An arginine projects from a loop of the target, a DUF4468 domain-containing protein from Prevotellaceae, into a cluster of acidic and nonpolar side chains on the binder. That binder is a three-helix miniprotein of 67 residues. Nobody has measured binding here: every structure and effect described is a computed prediction.

The target sequence is: MAMAQNTWEMKDATGKTKPNPDQKYLAGAVPVADGKVIFEKTIDAKGKTAAQIYDIALKFMTELTKEDNQFEQSRITYKDSVTHEIGGFYQEWLVFKSTALVLDRTRLMYNLFVKCEDGKADIKMTRIYYLYDEEREPQTLRAEEWITDEYGLKKSKEKLSRVTGRFRRKTIDRKDYLFDRFEALLK

The starting binder is: QEESPYDRTMRENPKAGKVGKVVSKLNDKEEELDAEAEAAGMGDEELIDEIIFEKLPEKFYELLRAL

The arginine is target Arg162. Each candidate makes one replacement in the incumbent, the best design so far, and is compared with it.

We begin by changing binder leucine 56 to phenylalanine. The leucine, in helix 3, rests against target Val163. As a result of the replacement, predicted affinity is neither gained nor lost. The ring keeps Val163 and reaches target Tyr132 and Trp146, but binder Glu30 loses its salt bridge to target Lys154. The changes may cancel, and the leucine stays.

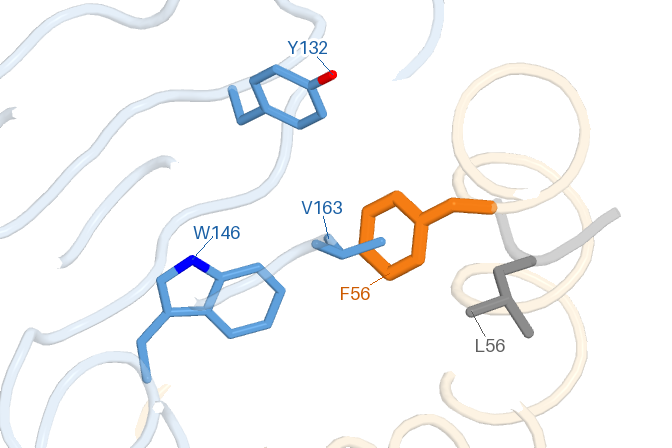
Leucine 56 (gray) to phenylalanine (orange), with target Tyr132, Trp146 and Val163 in blue. Dashes in these pictures mark polar contacts in a single prediction; some don't hold up in repeat predictions, and the text doesn't count them.

The next candidate changes glutamate 45 to glutamine in helix 3, where the acid pairs with target Arg162. My read on the prediction is that there is probably no real difference. Glutamine makes no lasting target contact, but binder Glu30 now pairs with Arg162 and may compensate. The incumbent stands.

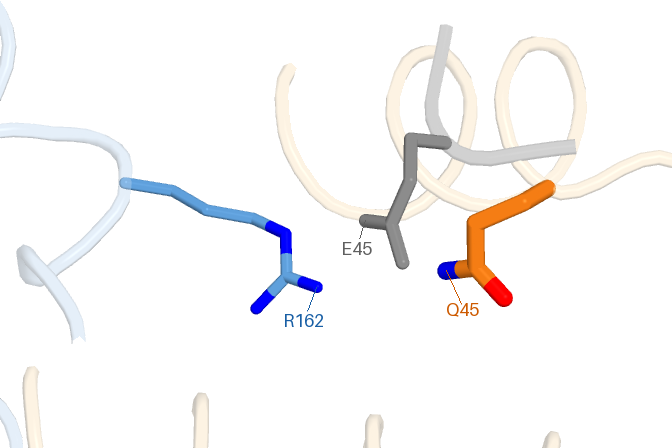
Glutamate 45 to glutamine, with target Arg162.

In helix 2, consider valine 23 to asparagine. The valine lies against target Trp146 and Tyr151. Predicted binding after this replacement is weaker. Asparagine still touches both rings and adds a hydrogen bond to the backbone of target Glu145. That bond probably fails to repay the cost of stripping water from an amide, so valine is kept.

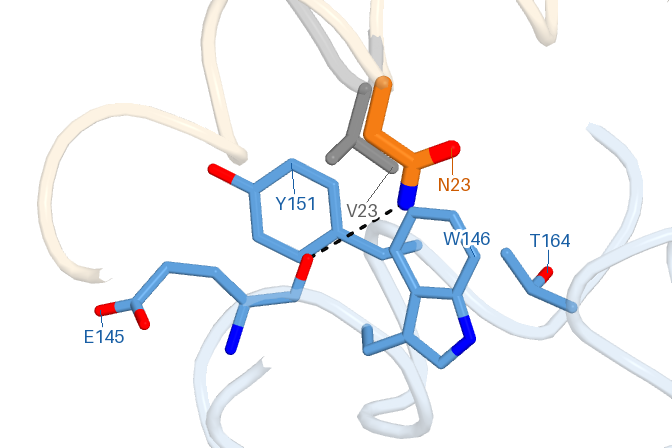
Valine 23 to asparagine, with target Glu145, Trp146, Tyr151 and Thr164.

Further along helix 2 comes glutamate 31 to isoleucine. The glutamate leans on target Lys154 and hydrogen bonds to the backbone of Lys155. The isoleucine form is expected to grip the target less tightly and is set aside. It touches Lys155, but a hydrocarbon side chain cannot accept a hydrogen bond or complement the lysines' charge, which may explain the loss.

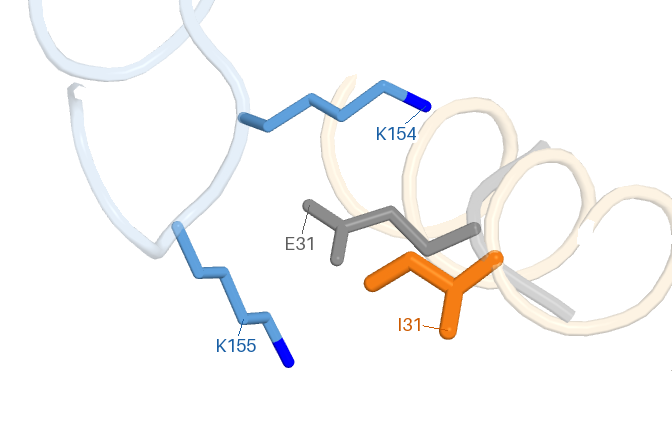
Glutamate 31 to isoleucine, with target Lys154 and Lys155.

Now take aspartate 49 to leucine, at a helix 3 position that forms a salt bridge with target Arg162. The way I see it, this is a non-event for predicted binding. Leucine meets target Lys97, and the partners of Arg162 reshuffle: binder Asp44 and Leu47 engage it as Glu45 and Ile52 let go. Neighbors seem able to cover for the aspartate, which nevertheless stays.

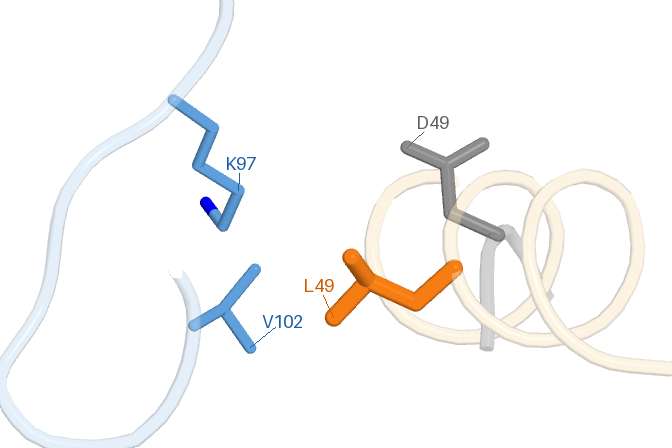
Aspartate 49 to leucine, with the old binder overlaid on the new pose beside target Lys97 and Val102.

In helix 1 we have threonine 9 to phenylalanine. The threonine both touches and hydrogen bonds to target Tyr129. Computed affinity neither rises nor falls as a result. The ring spreads across target Tyr129, Thr140 and Arg142, plausibly trading the hydrogen bond for packing of similar worth. The incumbent is unchanged.

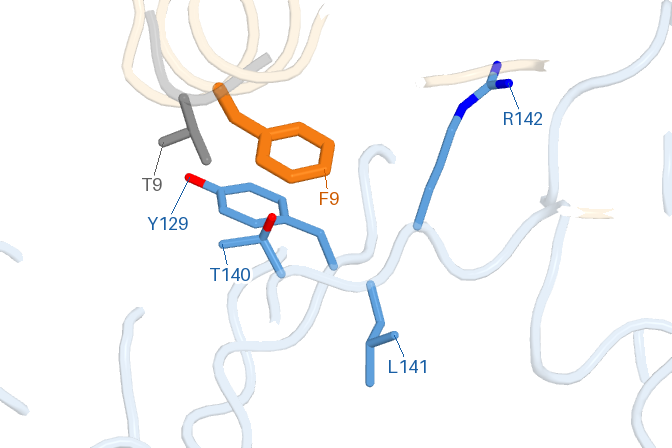
Threonine 9 to phenylalanine, with target Tyr129, Thr140, Leu141 and Arg142.

Another candidate changes asparagine 27 to isoleucine in helix 2, where the amide hydrogen bonds to the backbone of target Tyr151. I read the modelled affinity as probably no different. Isoleucine sits against target Tyr151 and Ser161, so nonpolar contact may again stand in for a polar bond. Asparagine remains.

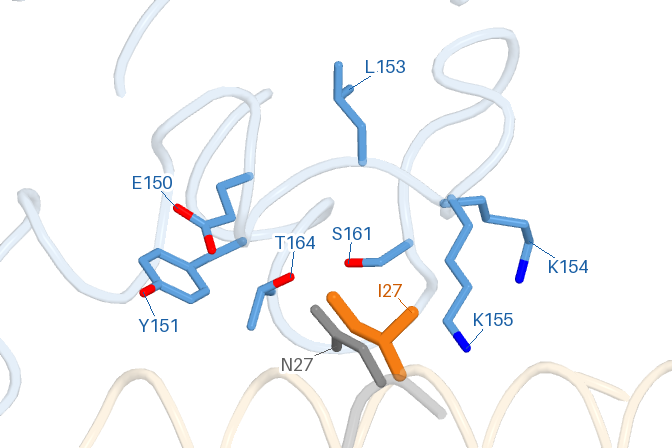
Asparagine 27 to isoleucine, with nearby target residues including Tyr151 and Ser161.

Next is phenylalanine 60 to glutamine. This helix 3 ring contacts target Leu141 and Trp146. Predicted binding afterward is about the same, and the incumbent holds. Glutamine only grazes target Gln139 and Trp146, and the contacts do not explain why losing the ring costs so little.

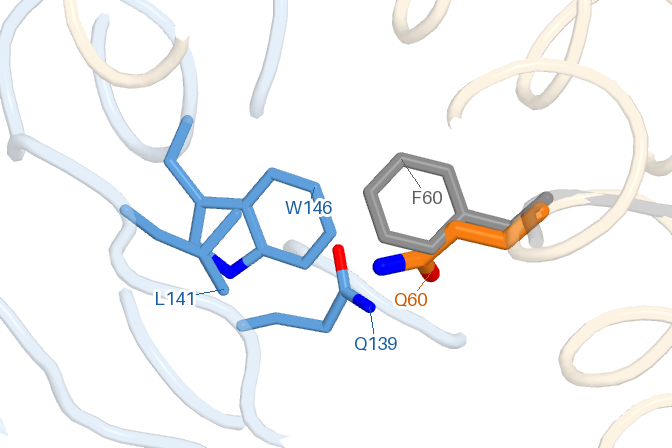
Phenylalanine 60 to glutamine, with target Gln139, Leu141 and Trp146.

Back in helix 2, we change aspartate 34 to leucine. The aspartate forms salt bridges with target Lys154 and Arg162. The leucine form is predicted to hold the target far less tightly and is dropped. Leucine merely brushes Arg162, and binder Glu30 also loses its hydrogen bond to the backbone of target Val163. The likely cause is that these basic side chains lose a shared countercharge that no neighbor replaces.

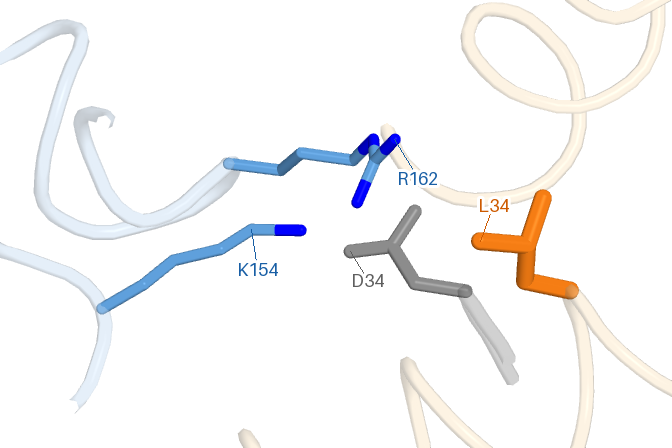
Aspartate 34 to leucine, with target Lys154 and Arg162.

Near the end of helix 3, take leucine 64 to methionine. The leucine rests on target Gln139. As I see it, this is a gain for predicted binding, and the candidate becomes the incumbent. Methionine has the same partner, while elsewhere binder Tyr6 picks up target Ile128 and Arg142, and binder Val19 picks up target Trp146. A flexible, unbranched chain may let the binder settle better, though the local contacts alone do not account for the gain.

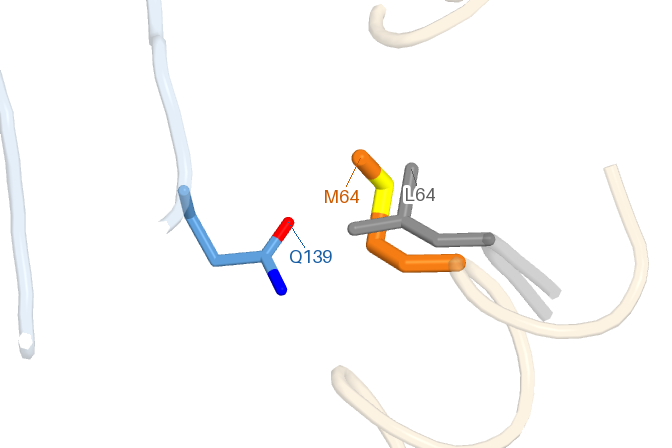
Leucine 64 to methionine, with target Gln139.

With Met64 in place, we change valine 23 to glutamate, at the helix 2 position facing target Trp146 and Tyr151. As a result, a great deal of predicted affinity is lost. Glutamate touches both rings and target Thr164. As with asparagine, burying a polar group probably carries a penalty, and a full charge would make it steeper. Valine stays.

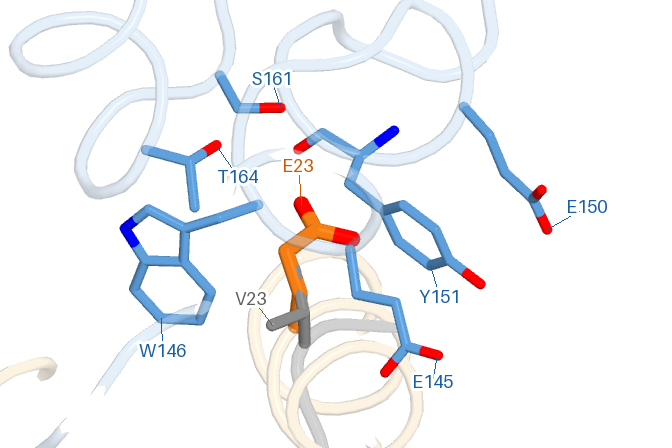
Valine 23 to glutamate, with target residues including Trp146, Tyr151 and Thr164.

Consider glutamate 58 to tryptophan, in helix 3, where the glutamate has no persistent contact with the target. My read is a probable loss in computed affinity, so glutamate is retained. Tryptophan finds no stable partner either. Some distant contacts lapse, including a backbone hydrogen bond from binder Lys18 to target Glu145, but no contact at position 58 explains the result.

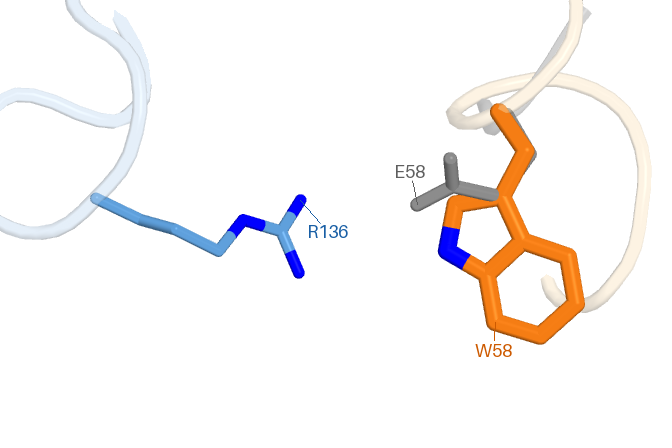
Glutamate 58 to tryptophan, with target Arg136.

In helix 1, the replacement is tyrosine 6 to phenylalanine. The tyrosine nestles among target Arg127, Ile128, Tyr129 and Arg142 and hydrogen bonds to Glu144. Modelled binding after the change is essentially the same. Phenylalanine keeps the packing without the hydrogen bond, suggesting that the hydroxyl adds little. The incumbent keeps its tyrosine.

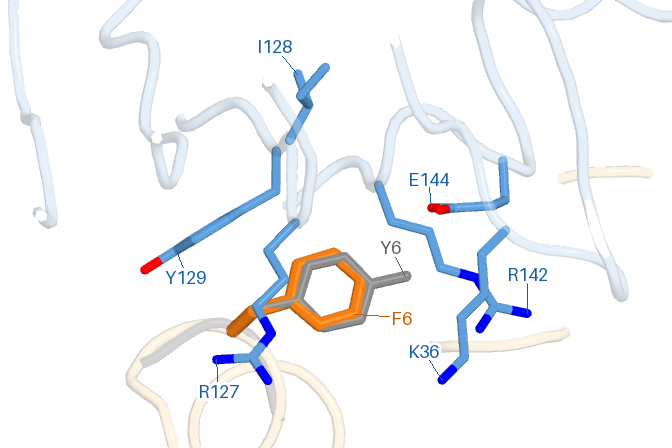
Tyrosine 6 to phenylalanine, with target residues including Arg127, Tyr129, Arg142 and Glu144.

We return to helix 3 for methionine 64 to phenylalanine, where the methionine lies on target Gln139. The phenylalanine form is predicted to grip less tightly. It still meets Gln139, but binder Val19 leaves target Trp146 and binder Gly17 loses its backbone hydrogen bond to target Glu145. A rigid ring, like branched leucine, may fit less readily than methionine, which is carried forward.

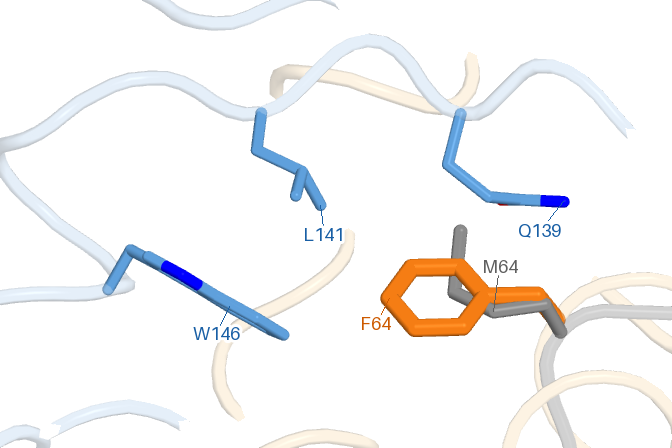
Methionine 64 to phenylalanine, with target Gln139, Leu141 and Trp146.

Also in helix 3 is proline 57 to methionine. The proline makes no sustained target contact. To my eye, the prediction shows a gain for binding, and this candidate takes over as incumbent. Methionine reaches target Tyr132 and Val163, and binder Glu30 gains a salt bridge to target Arg162. The benefit may come from new nonpolar packing, from restoring the backbone NH that proline denies a helix, or from both.

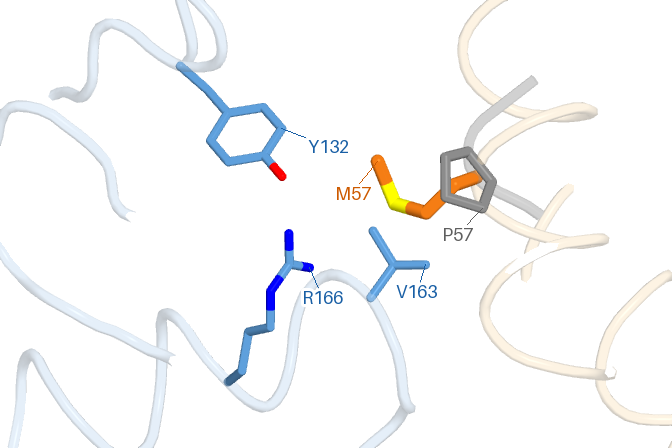
Proline 57 to methionine, with target Tyr132, Val163 and Arg166.

On the binder carrying Met57 and Met64, we change asparagine 13 to serine. This residue, in the loop after helix 1, only skims target Thr140. No predicted affinity is won or lost to speak of. Serine touches Thr140 just as lightly, so probably neither side chain contributes much, and asparagine remains.

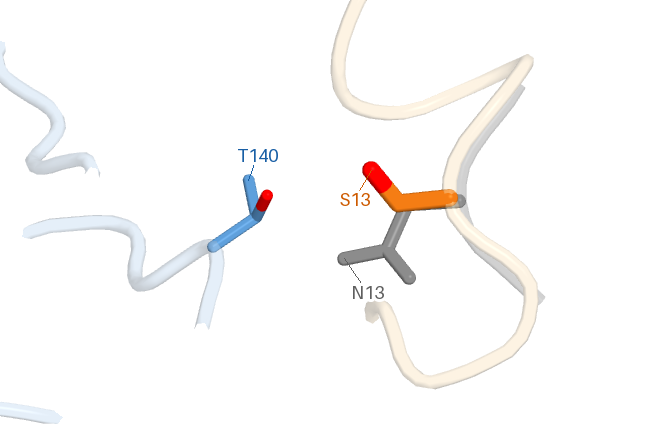
Asparagine 13 to serine, with target Thr140.

In helix 2, take glutamate 30 to aspartate. The glutamate lies against target Lys154, Ser161 and Arg162, pairs with the lysine and arginine, and hydrogen bonds to the arginine's backbone. My read on this prediction is probably no real difference, and the incumbent stands. The shorter acid gives up packing on Lys154 and Ser161 but keeps the salt bridges and hydrogen bond, suggesting that the carboxylate matters more than chain length.

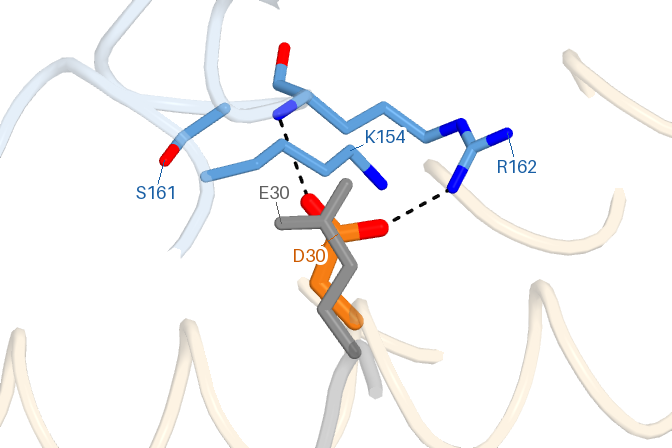
Glutamate 30 to aspartate, with target Lys154, Ser161 and Arg162.

The best design overall combines leucine 64 to methionine with proline 57 to methionine. It is predicted to bind far better than the start, and its interface is modelled with confidence.

Its sequence is: QEESPYDRTMRENPKAGKVGKVVSKLNDKEEELDAEAEAAGMGDEELIDEIIFEKLMEKFYELMRAL

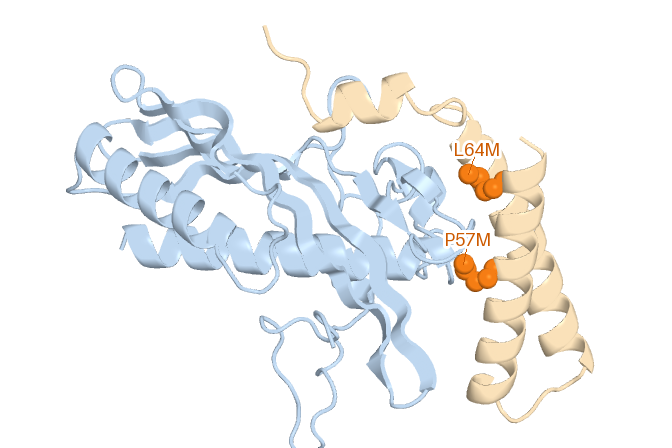
The whole final complex, with the target pale blue, the binder pale orange, and binder Met57 and Met64 as orange spheres.

The predictions favor a binder that offers acids to the target's basic loop. Binder Asp34, pairing with target Lys154 and Arg162, appears especially important, and binder Glu31 is preferred to isoleucine at the backbone of target Lys155. Either acid serves at position 30, while the charges at 45 and 49 can each be spared individually. Against target Trp146 and Tyr151, position 23 favors a small nonpolar side chain such as valine. In helix 3, methionine is favored at 57, reaching target Tyr132 and Val163, and at 64, resting on target Gln139.

Binder positions 6, 9, 13, 27, 56 and 60 tolerate the replacements tried without predicted benefit. The choices to avoid, on these predictions, are a polar or especially an acidic residue at 23, a hydrocarbon in place of the acid at 31 or 34, proline at 57, tryptophan at 58 and phenylalanine at 64.